# Designing an antibody against a Hymenobacter KTSC domain

The target is a KTSC domain-containing protein from Hymenobacter, possibly one domain of a longer chain. Its site combines a polar loop, a short proline-containing loop and helices bearing hydrophobic side chains.

Target sequence: MIGLRVAQQPRSPREPRLSRQVVDSQLVIKKVKRRPIRSTSLKAVGYEADTLALEIEYRNGRVVRYTGVSEAVYQALLTVPGKALFVEQVLEGSGYEREQVR

Starting antibody Fv: VH: EVQLVESGPALVKPTQTLTLTCSFSGFSPPPFATMDSWIRQPPGKALEWLALIADIDGRDYITYSSSLKTRLTISKDTSKSQVVLTMTNMDPVDTATYYCAREVYYRGSDGGAFDLWGRGTLVTVSS VL: QPVLTQPPSASGTPGQRVTISCSGSSSNFGDTDVSWYQQVPGTAPKLLIYGNNKRPSGVPDRFSGSKSATSASLAISGLQSEDEADYYCAALEDLETQKYVFGGGTKLTVL

Co-folded model of the target and the binder:
């Protein structure tokens, strides 16, 4: 068996959606919560589906955010052992909008 | 009913480029953790892993054995359900049975497993 | 280059327990999972064990695996004549790459 059979539509827009906290409290902006991951160079990773935001925290303290990342890519990152290679080939190699946020 | 089938030439002359195709049918891989590898076995010798490719939501994820990386190219044609391996500058020591195999990873594992193998195709390299 | 070392041969009589070792030369071996494959001569390899000690569906429970920081072991209890085959371990070189290495293989003879 090769894992789960998934019968789902691709997300129509690849652009992130923001849930916001605004001054008048009607909107809540979701932040990306990161969790630890087994890797020699990566410390933690996190994903927010509403904004399609993936964050990579490095052991040196850097944090990089990628936007437009599908949940399928995030699940693949969680699953494959070569995390640094995955970041290099899939995240950096695919032209996602990226920002160093720390 | 899940199948992998290797195809390519049975005989190759030294210095030629080998092209092998792995065709697969009967399954729809999940969007995570399914990859395709090529593995070879010279007659009477051990298995040797060559290369891996995956499609991660339309993006390639590729790696090659360190000793052979300058000679190998792997690609995927999802419209034909095929993986293609090319290996340049063939030599008689490259005579082997070439297998394609499905590699599966489970969440939280520190390695995958080759849970489905093709029957293999023997490639003989001689002048 | 990481090397997985297996004894070149092993033997046993029907009903006995046989173990096959797989020793990793890299300090990273303790971080990676091992899988085991059976290859009957003239056929493709078949997965026996993944994740160090787990059996896929259809593999009898007389096949078992274990792993330490430097070594892995495949055990076959209740040895049967059909178990005569070559056995290979495999693992990633480390958690930074998707590069696999196979052991040299162990030819098991059932006496």

Heavy- and light-chain residues carry the prefixes H: and L:, while target residues have none. Numbering is sequential along each chain. All structures and binding outcomes are computed, and none has been tested experimentally. Each round modifies the best design so far, called the reference.

## Round 1: H:P30F + L:D31S

Predicted binding is essentially unchanged, so the starting design remains the reference. Neither proline nor phenylalanine at H:30 holds a steady target contact. L:D31 hydrogen-bonds to R38 through its backbone, whereas serine only grazes that residue.

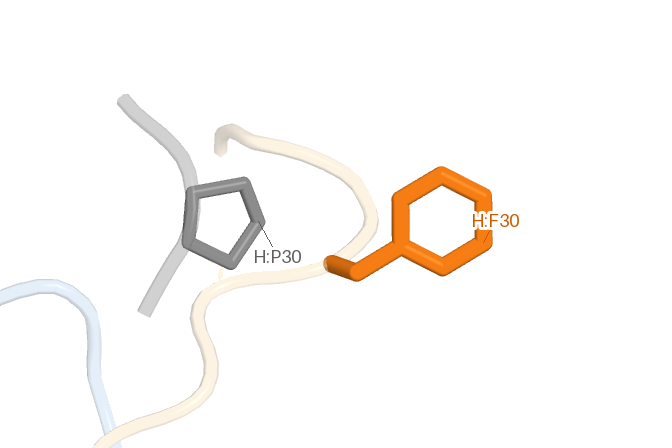
H:P30F, with no target residue near enough to draw; close-ups show old side chains in gray, new ones in orange and target residues in blue. The close-ups each come from a single predicted structure, whose polar contacts are dashed; a bond that most other predictions lack is treated as absent in the text.

## Round 2: H:Y105R + H:G108F

This variant is expected to be a much weaker binder. In CDR-H3, H:Y105 packs against P81 and H:G108 has no stable contact. Replacing an aromatic ring with a charge, or a flexible glycine with bulk, could each be costly, but the new complex is too uncertain to interpret.

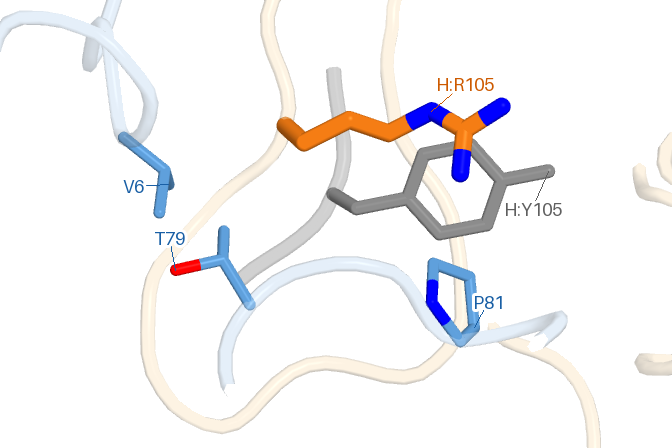
H:Y105R with V6, T79 and P81.

## Round 3: H:D57E

The substitution is predicted to boost binding and enters the reference. In CDR-H2, glutamate retains aspartate's hydrogen bond to S70 and packing on V73, and also reaches Q9. The extra methylene may help by extending the same charge farther.

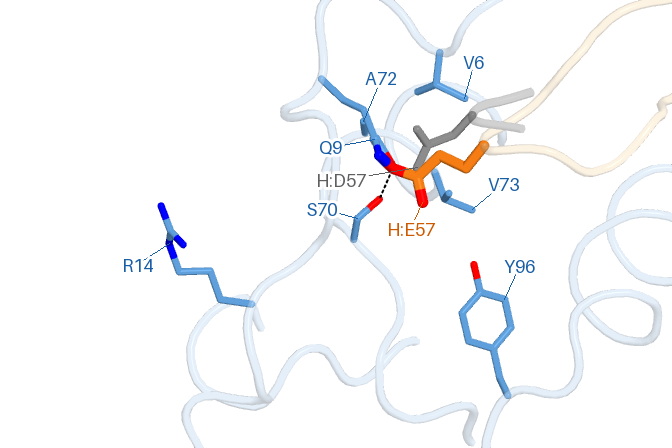
H:D57E with Q9, S70, V73 and neighbors.

## Round 4: H:Y61L

The change is predicted to be harmless, but without a gain it is not kept. This CDR-H2 tyrosine hydrogen-bonds to the P81 and G82 backbone and packs against L85, F86 and V90. Leucine cannot make those bonds but rests on L85, Q89 and V90 in a shifted pose, suggesting that hydrophobic packing can suffice.

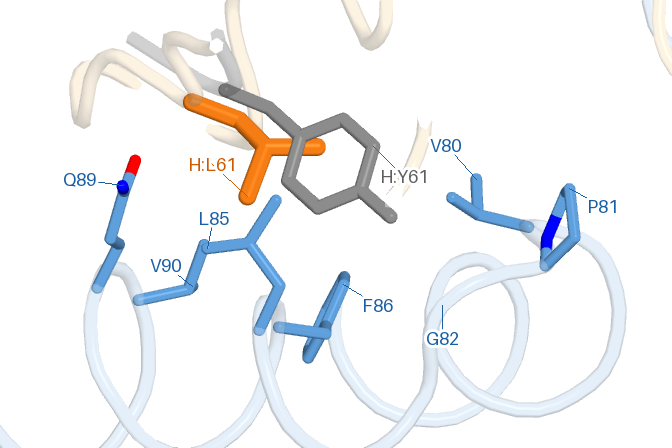
H:Y61L with P81, G82, L85, F86, Q89 and V90.

## Round 5: H:I56G

Predicted binding is weaker. The CDR-H2 isoleucine lies against A76, F86 and V90, whereas glycine merely brushes G82 and L85 in a different pose. Removing the side chain probably removes a hydrophobic anchor.

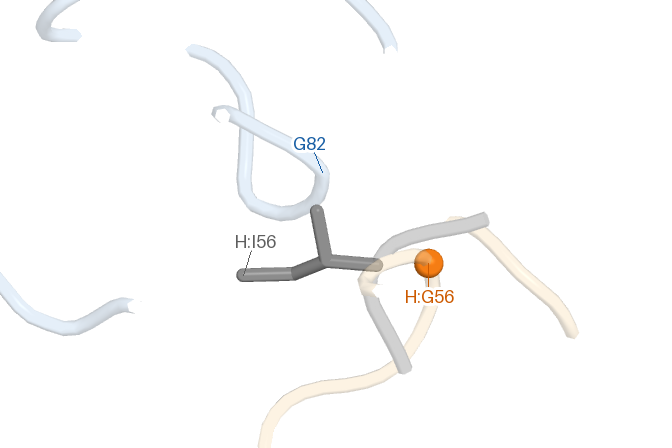
H:I56G with G82, the old binder overlaid on the new pose.

## Round 6: H:R107E + L:E96D

The pair is predicted to bind better, and both substitutions are carried forward. H:107 gives up a hydrogen bond to Q75 for a faint contact with T79. In CDR-L3, L:E96 only packs on T40, but as the pose shifts, aspartate hydrogen-bonds to S39, S41 and the backbone of T40 and S41. Its own backbone bonds with A84 and L85.

A short carboxylate suits a loop rich in hydroxyls and backbone amides. The charge reversal may also help, since H:R107 lies near R35 in the starting design. Neither substitution can be credited alone.

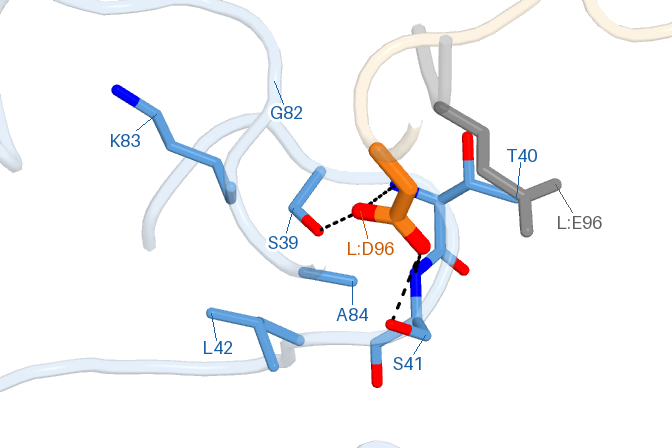
L:E96D with S39, T40, S41, A84 and neighbors.

## Round 7: H:D115Y

Tyrosine here is predicted to diminish binding. The CDR-H3 aspartate touches I2, while its replacement has no lasting contact. The pose shifts and H:Y61 leaves V80, so the cost may be indirect.

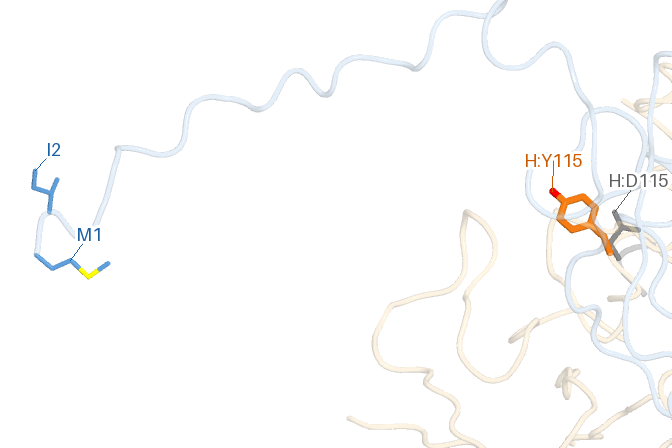
H:D115Y with M1 and I2.

## Round 8: H:M35F + L:L95W

Together these are predicted to be harmful. Phenylalanine in CDR-H1 packs on V80, which methionine hardly reaches. In CDR-L3, L:L95 packs on R38 and S39 and makes backbone hydrogen bonds with T40 and K83, but tryptophan keeps only the R38 contact. Either larger side chain could be behind the shifted pose.

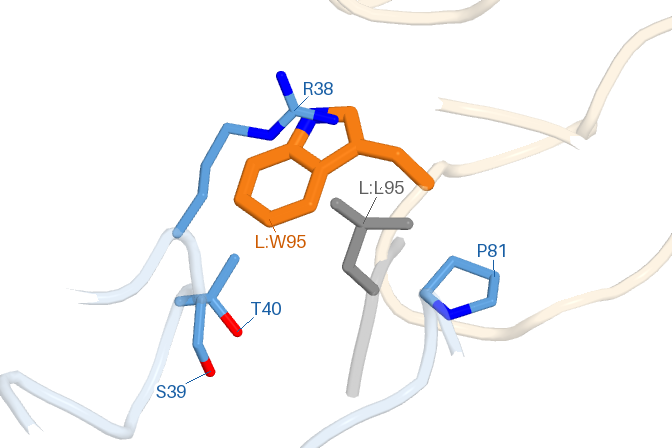
L:L95W with R38, S39, T40 and P81.

## Round 9: L:L95V

Predicted binding is far weaker. Valine retains S39 but loses R38 and the T40 bond, and its backbone pairs with G82 instead of K83. Branching close to the backbone may change how CDR-L3 sits against the target.

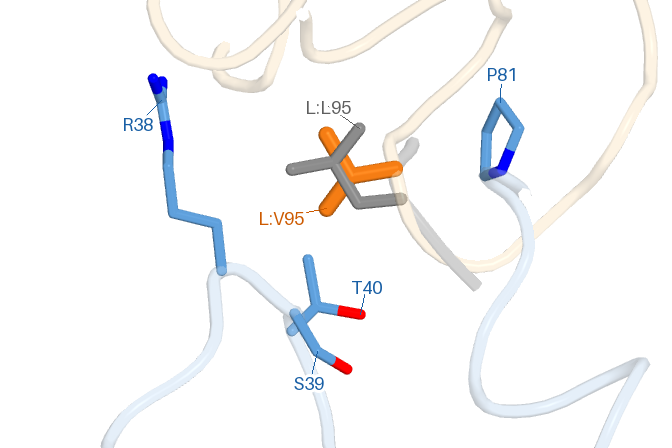
L:L95V with R38, S39, T40 and P81.

## Round 10: L:S57I

This substitution is predicted to be harmless and is not retained. Neither serine nor isoleucine at this CDR-L2 position engages the target steadily, consistent with the lack of effect.

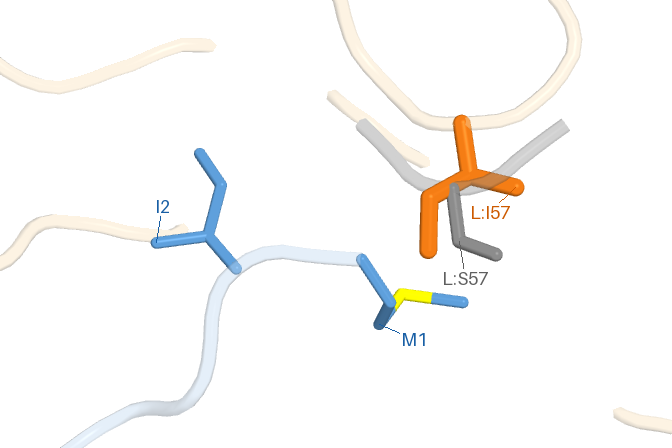
L:S57I with M1 and I2.

## Round 11: H:A113I

The variant is expected to be a stronger binder and becomes the reference. Neither residue at this CDR-H3 position has a steady target contact, but the pose shifts. H:M35 gains P81, H:E57 moves from A72 to A76, and the H:G108 backbone bonds to R38, while H:D110 loses its salt bridge to R38. Isoleucine may act indirectly by reshaping the loop.

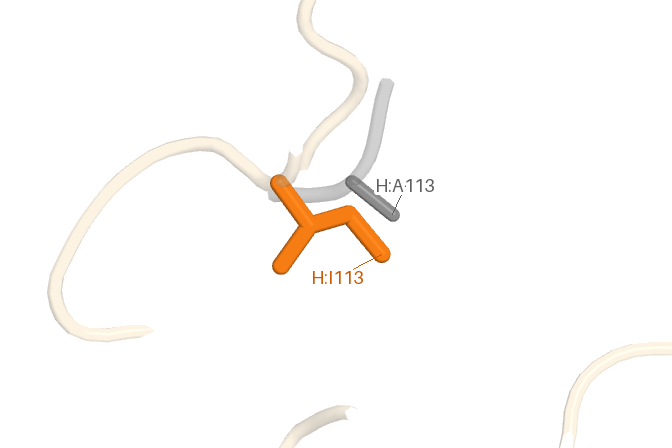
H:A113I, with no target residue close enough to draw.

## Round 12: L:L95P

Predicted binding stays about the same, as does the reference. Proline gives up leucine's packing on R38 and S39 and only skims T40 and G82. New contacts from L:D94 and L:D96 to T40 may compensate. Leucine's packing therefore seems dispensable in this reference, and loop shape may matter more.

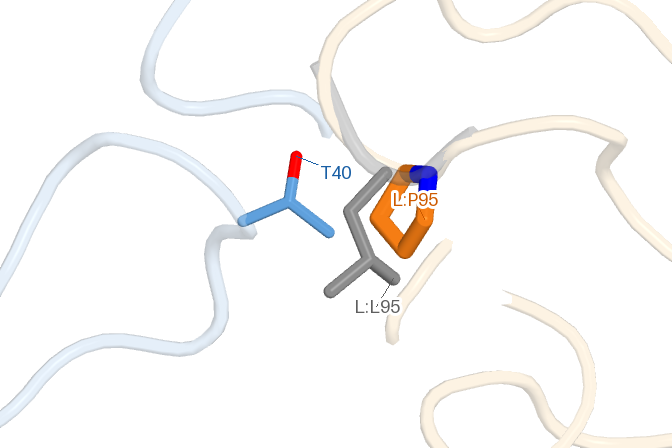
L:L95P with T40, the old binder overlaid on the new pose.

## Round 13: H:Y106F + L:L95P

The combination is predicted to bind much worse. In CDR-H3, H:Y106 loses its hydroxyl and its marginal contact with T79. Proline keeps S39, loses R38 and bonds through its backbone to G82. The pose shifts, taking H:I56 and H:Y105 off V80. Because L:L95P alone is tolerated, H:Y106F or its pairing with proline is the likely cause.

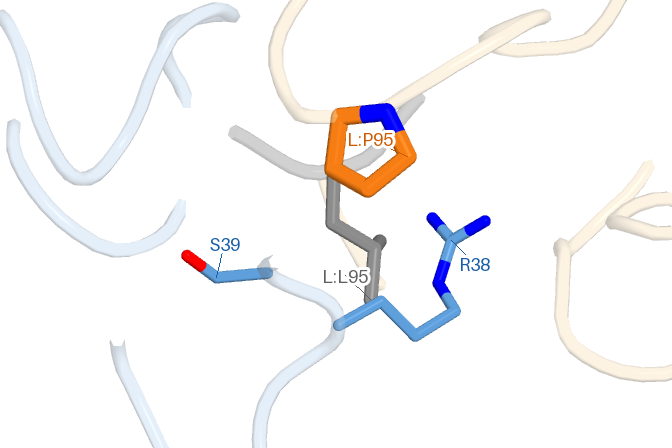
L:L95P with R38 and S39, the old binder overlaid on the new pose.

## Round 14: H:G108D

This substitution is predicted to be very harmful. Glycine's backbone hydrogen bond to R38 disappears, and aspartate finds no steady partner despite the target's arginines. H:I56 and H:Y105 again lose V80. CDR-H3 may need a backbone shape that only glycine adopts easily, which would also fit round 2.

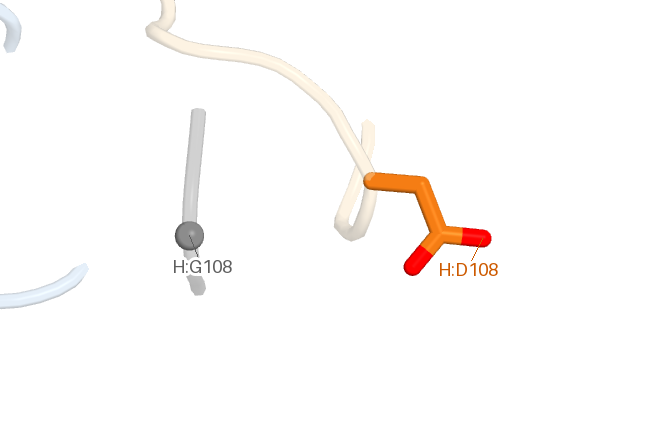
H:G108D, the old binder overlaid on the new pose, with no target residue in drawing range.

## Round 15: H:F32Y + H:S109I

A much weaker binder is expected. H:32 in CDR-H1 has no stable contact before or after. H:S109 in CDR-H3 grazes R38 and P81, and isoleucine grazes only P81. The pose shifts and H:I56 loses V80, but the local contacts do not explain so large a drop.

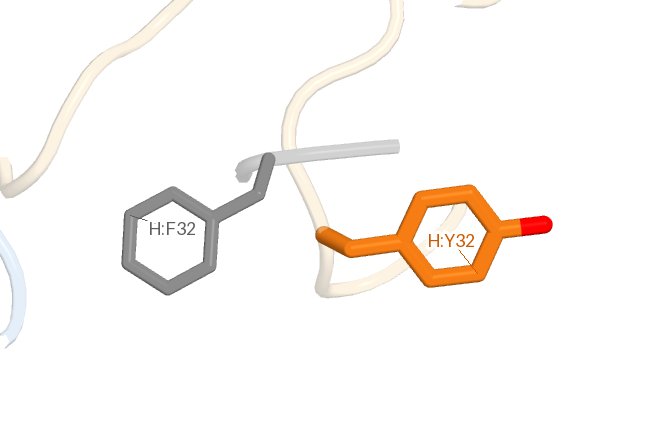
H:F32Y, the old binder overlaid on the new pose, with no target residue near enough to show.

## Round 16: H:D110A

Predicted binding is little changed, and the reference stands. The CDR-H3 aspartate packs on R38, whereas alanine only brushes R38 and P81, so this charge appears unnecessary. H:I56 loses V80 here too, a warning against blaming that contact alone for earlier declines.

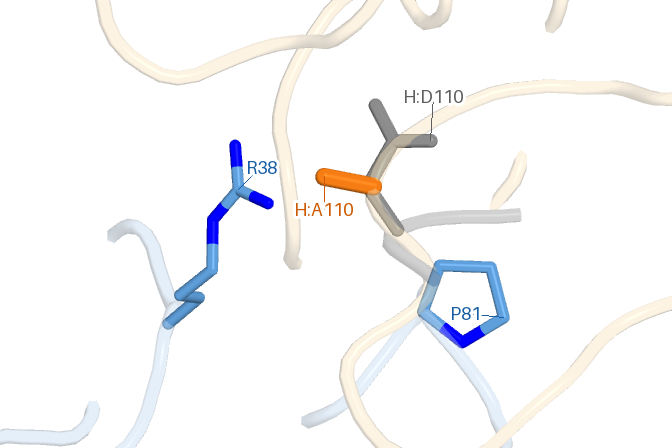
H:D110A with R38 and P81, the old binder overlaid on the new pose.

## Round 17: H:Y61I + H:S109R

These substitutions are predicted to diminish binding sharply. Isoleucine packs on L85, F86, Q89 and V90 but loses V80 and tyrosine's bonds to P81 and G82. Arginine loses serine's light contacts, and the neighboring H:G108 bond to R38 goes too. Leucine's earlier tolerance at H:61 casts suspicion on placing a positive charge near R38, though neither substitution is tested alone.

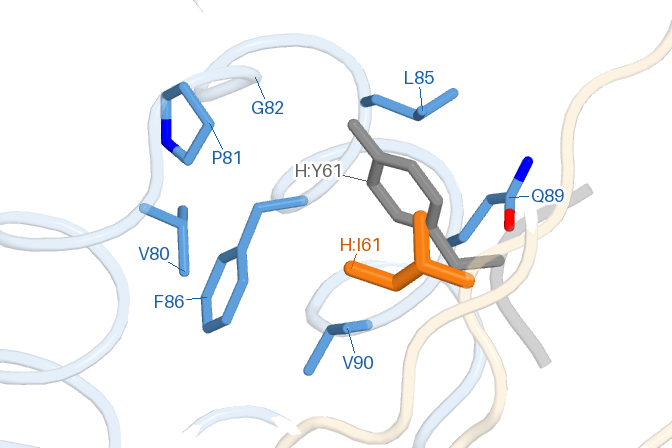
H:Y61I with V80, P81, G82, L85, F86, Q89 and V90.

## The resulting design

The best design is that of round 11, carrying H:D57E + H:R107E + H:A113I + L:E96D. It is predicted to bind far better than the start, with a confidently modelled interface.

Final sequence: VH: EVQLVESGPALVKPTQTLTLTCSFSGFSPPPFATMDSWIRQPPGKALEWLALIADIEGRDYITYSSSLKTRLTISKDTSKSQVVLTMTNMDPVDTATYYCAREVYYEGSDGGIFDLWGRGTLVTVSS VL: QPVLTQPPSASGTPGQRVTISCSGSSSNFGDTDVSWYQQVPGTAPKLLIYGNNKRPSGVPDRFSGSKSATSASLAISGLQSEDEADYYCAALEDLDTQKYVFGGGTKLTVL

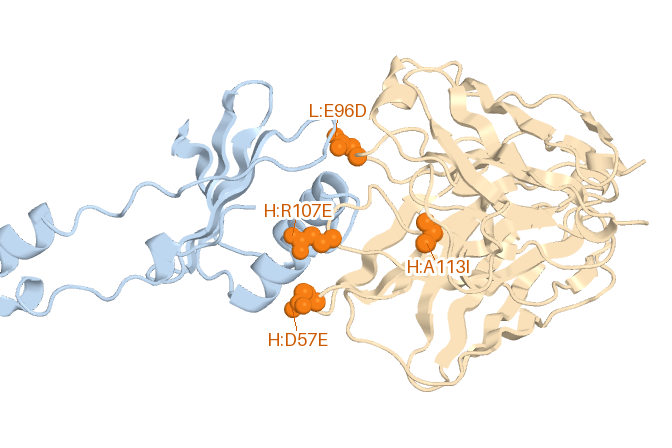
The whole complex, with the target in pale blue, the binder in pale orange and side chains that differ from the start as orange spheres.

## What the target wants

The predictions favor hydrophobic coverage of V80, P81, L85, F86 and V90. H:I56 appears to anchor this surface, joined by tyrosine at H:61 (leucine is tolerated) and H:Y105 against T79 to P81. Nearby, glutamate at H:57 is preferred to aspartate and rests on V73 and A76.

The R38 to S41 loop is met by polar partners. L:D96, introduced together with H:E107, bonds across S39 to S41, L:D94 bonds to T40, and L:D33 forms a salt bridge with R38. Within CDR-H3, the predictions favor glycine at H:108 and isoleucine at H:113, probably for loop shape.

They argue against H:I56G, H:G108D, H:D115Y and L:L95V. Larger residues at H:109, H:Y106F and the pairs from rounds 2 and 8 also warrant caution, although those substitutions are seen only in combination.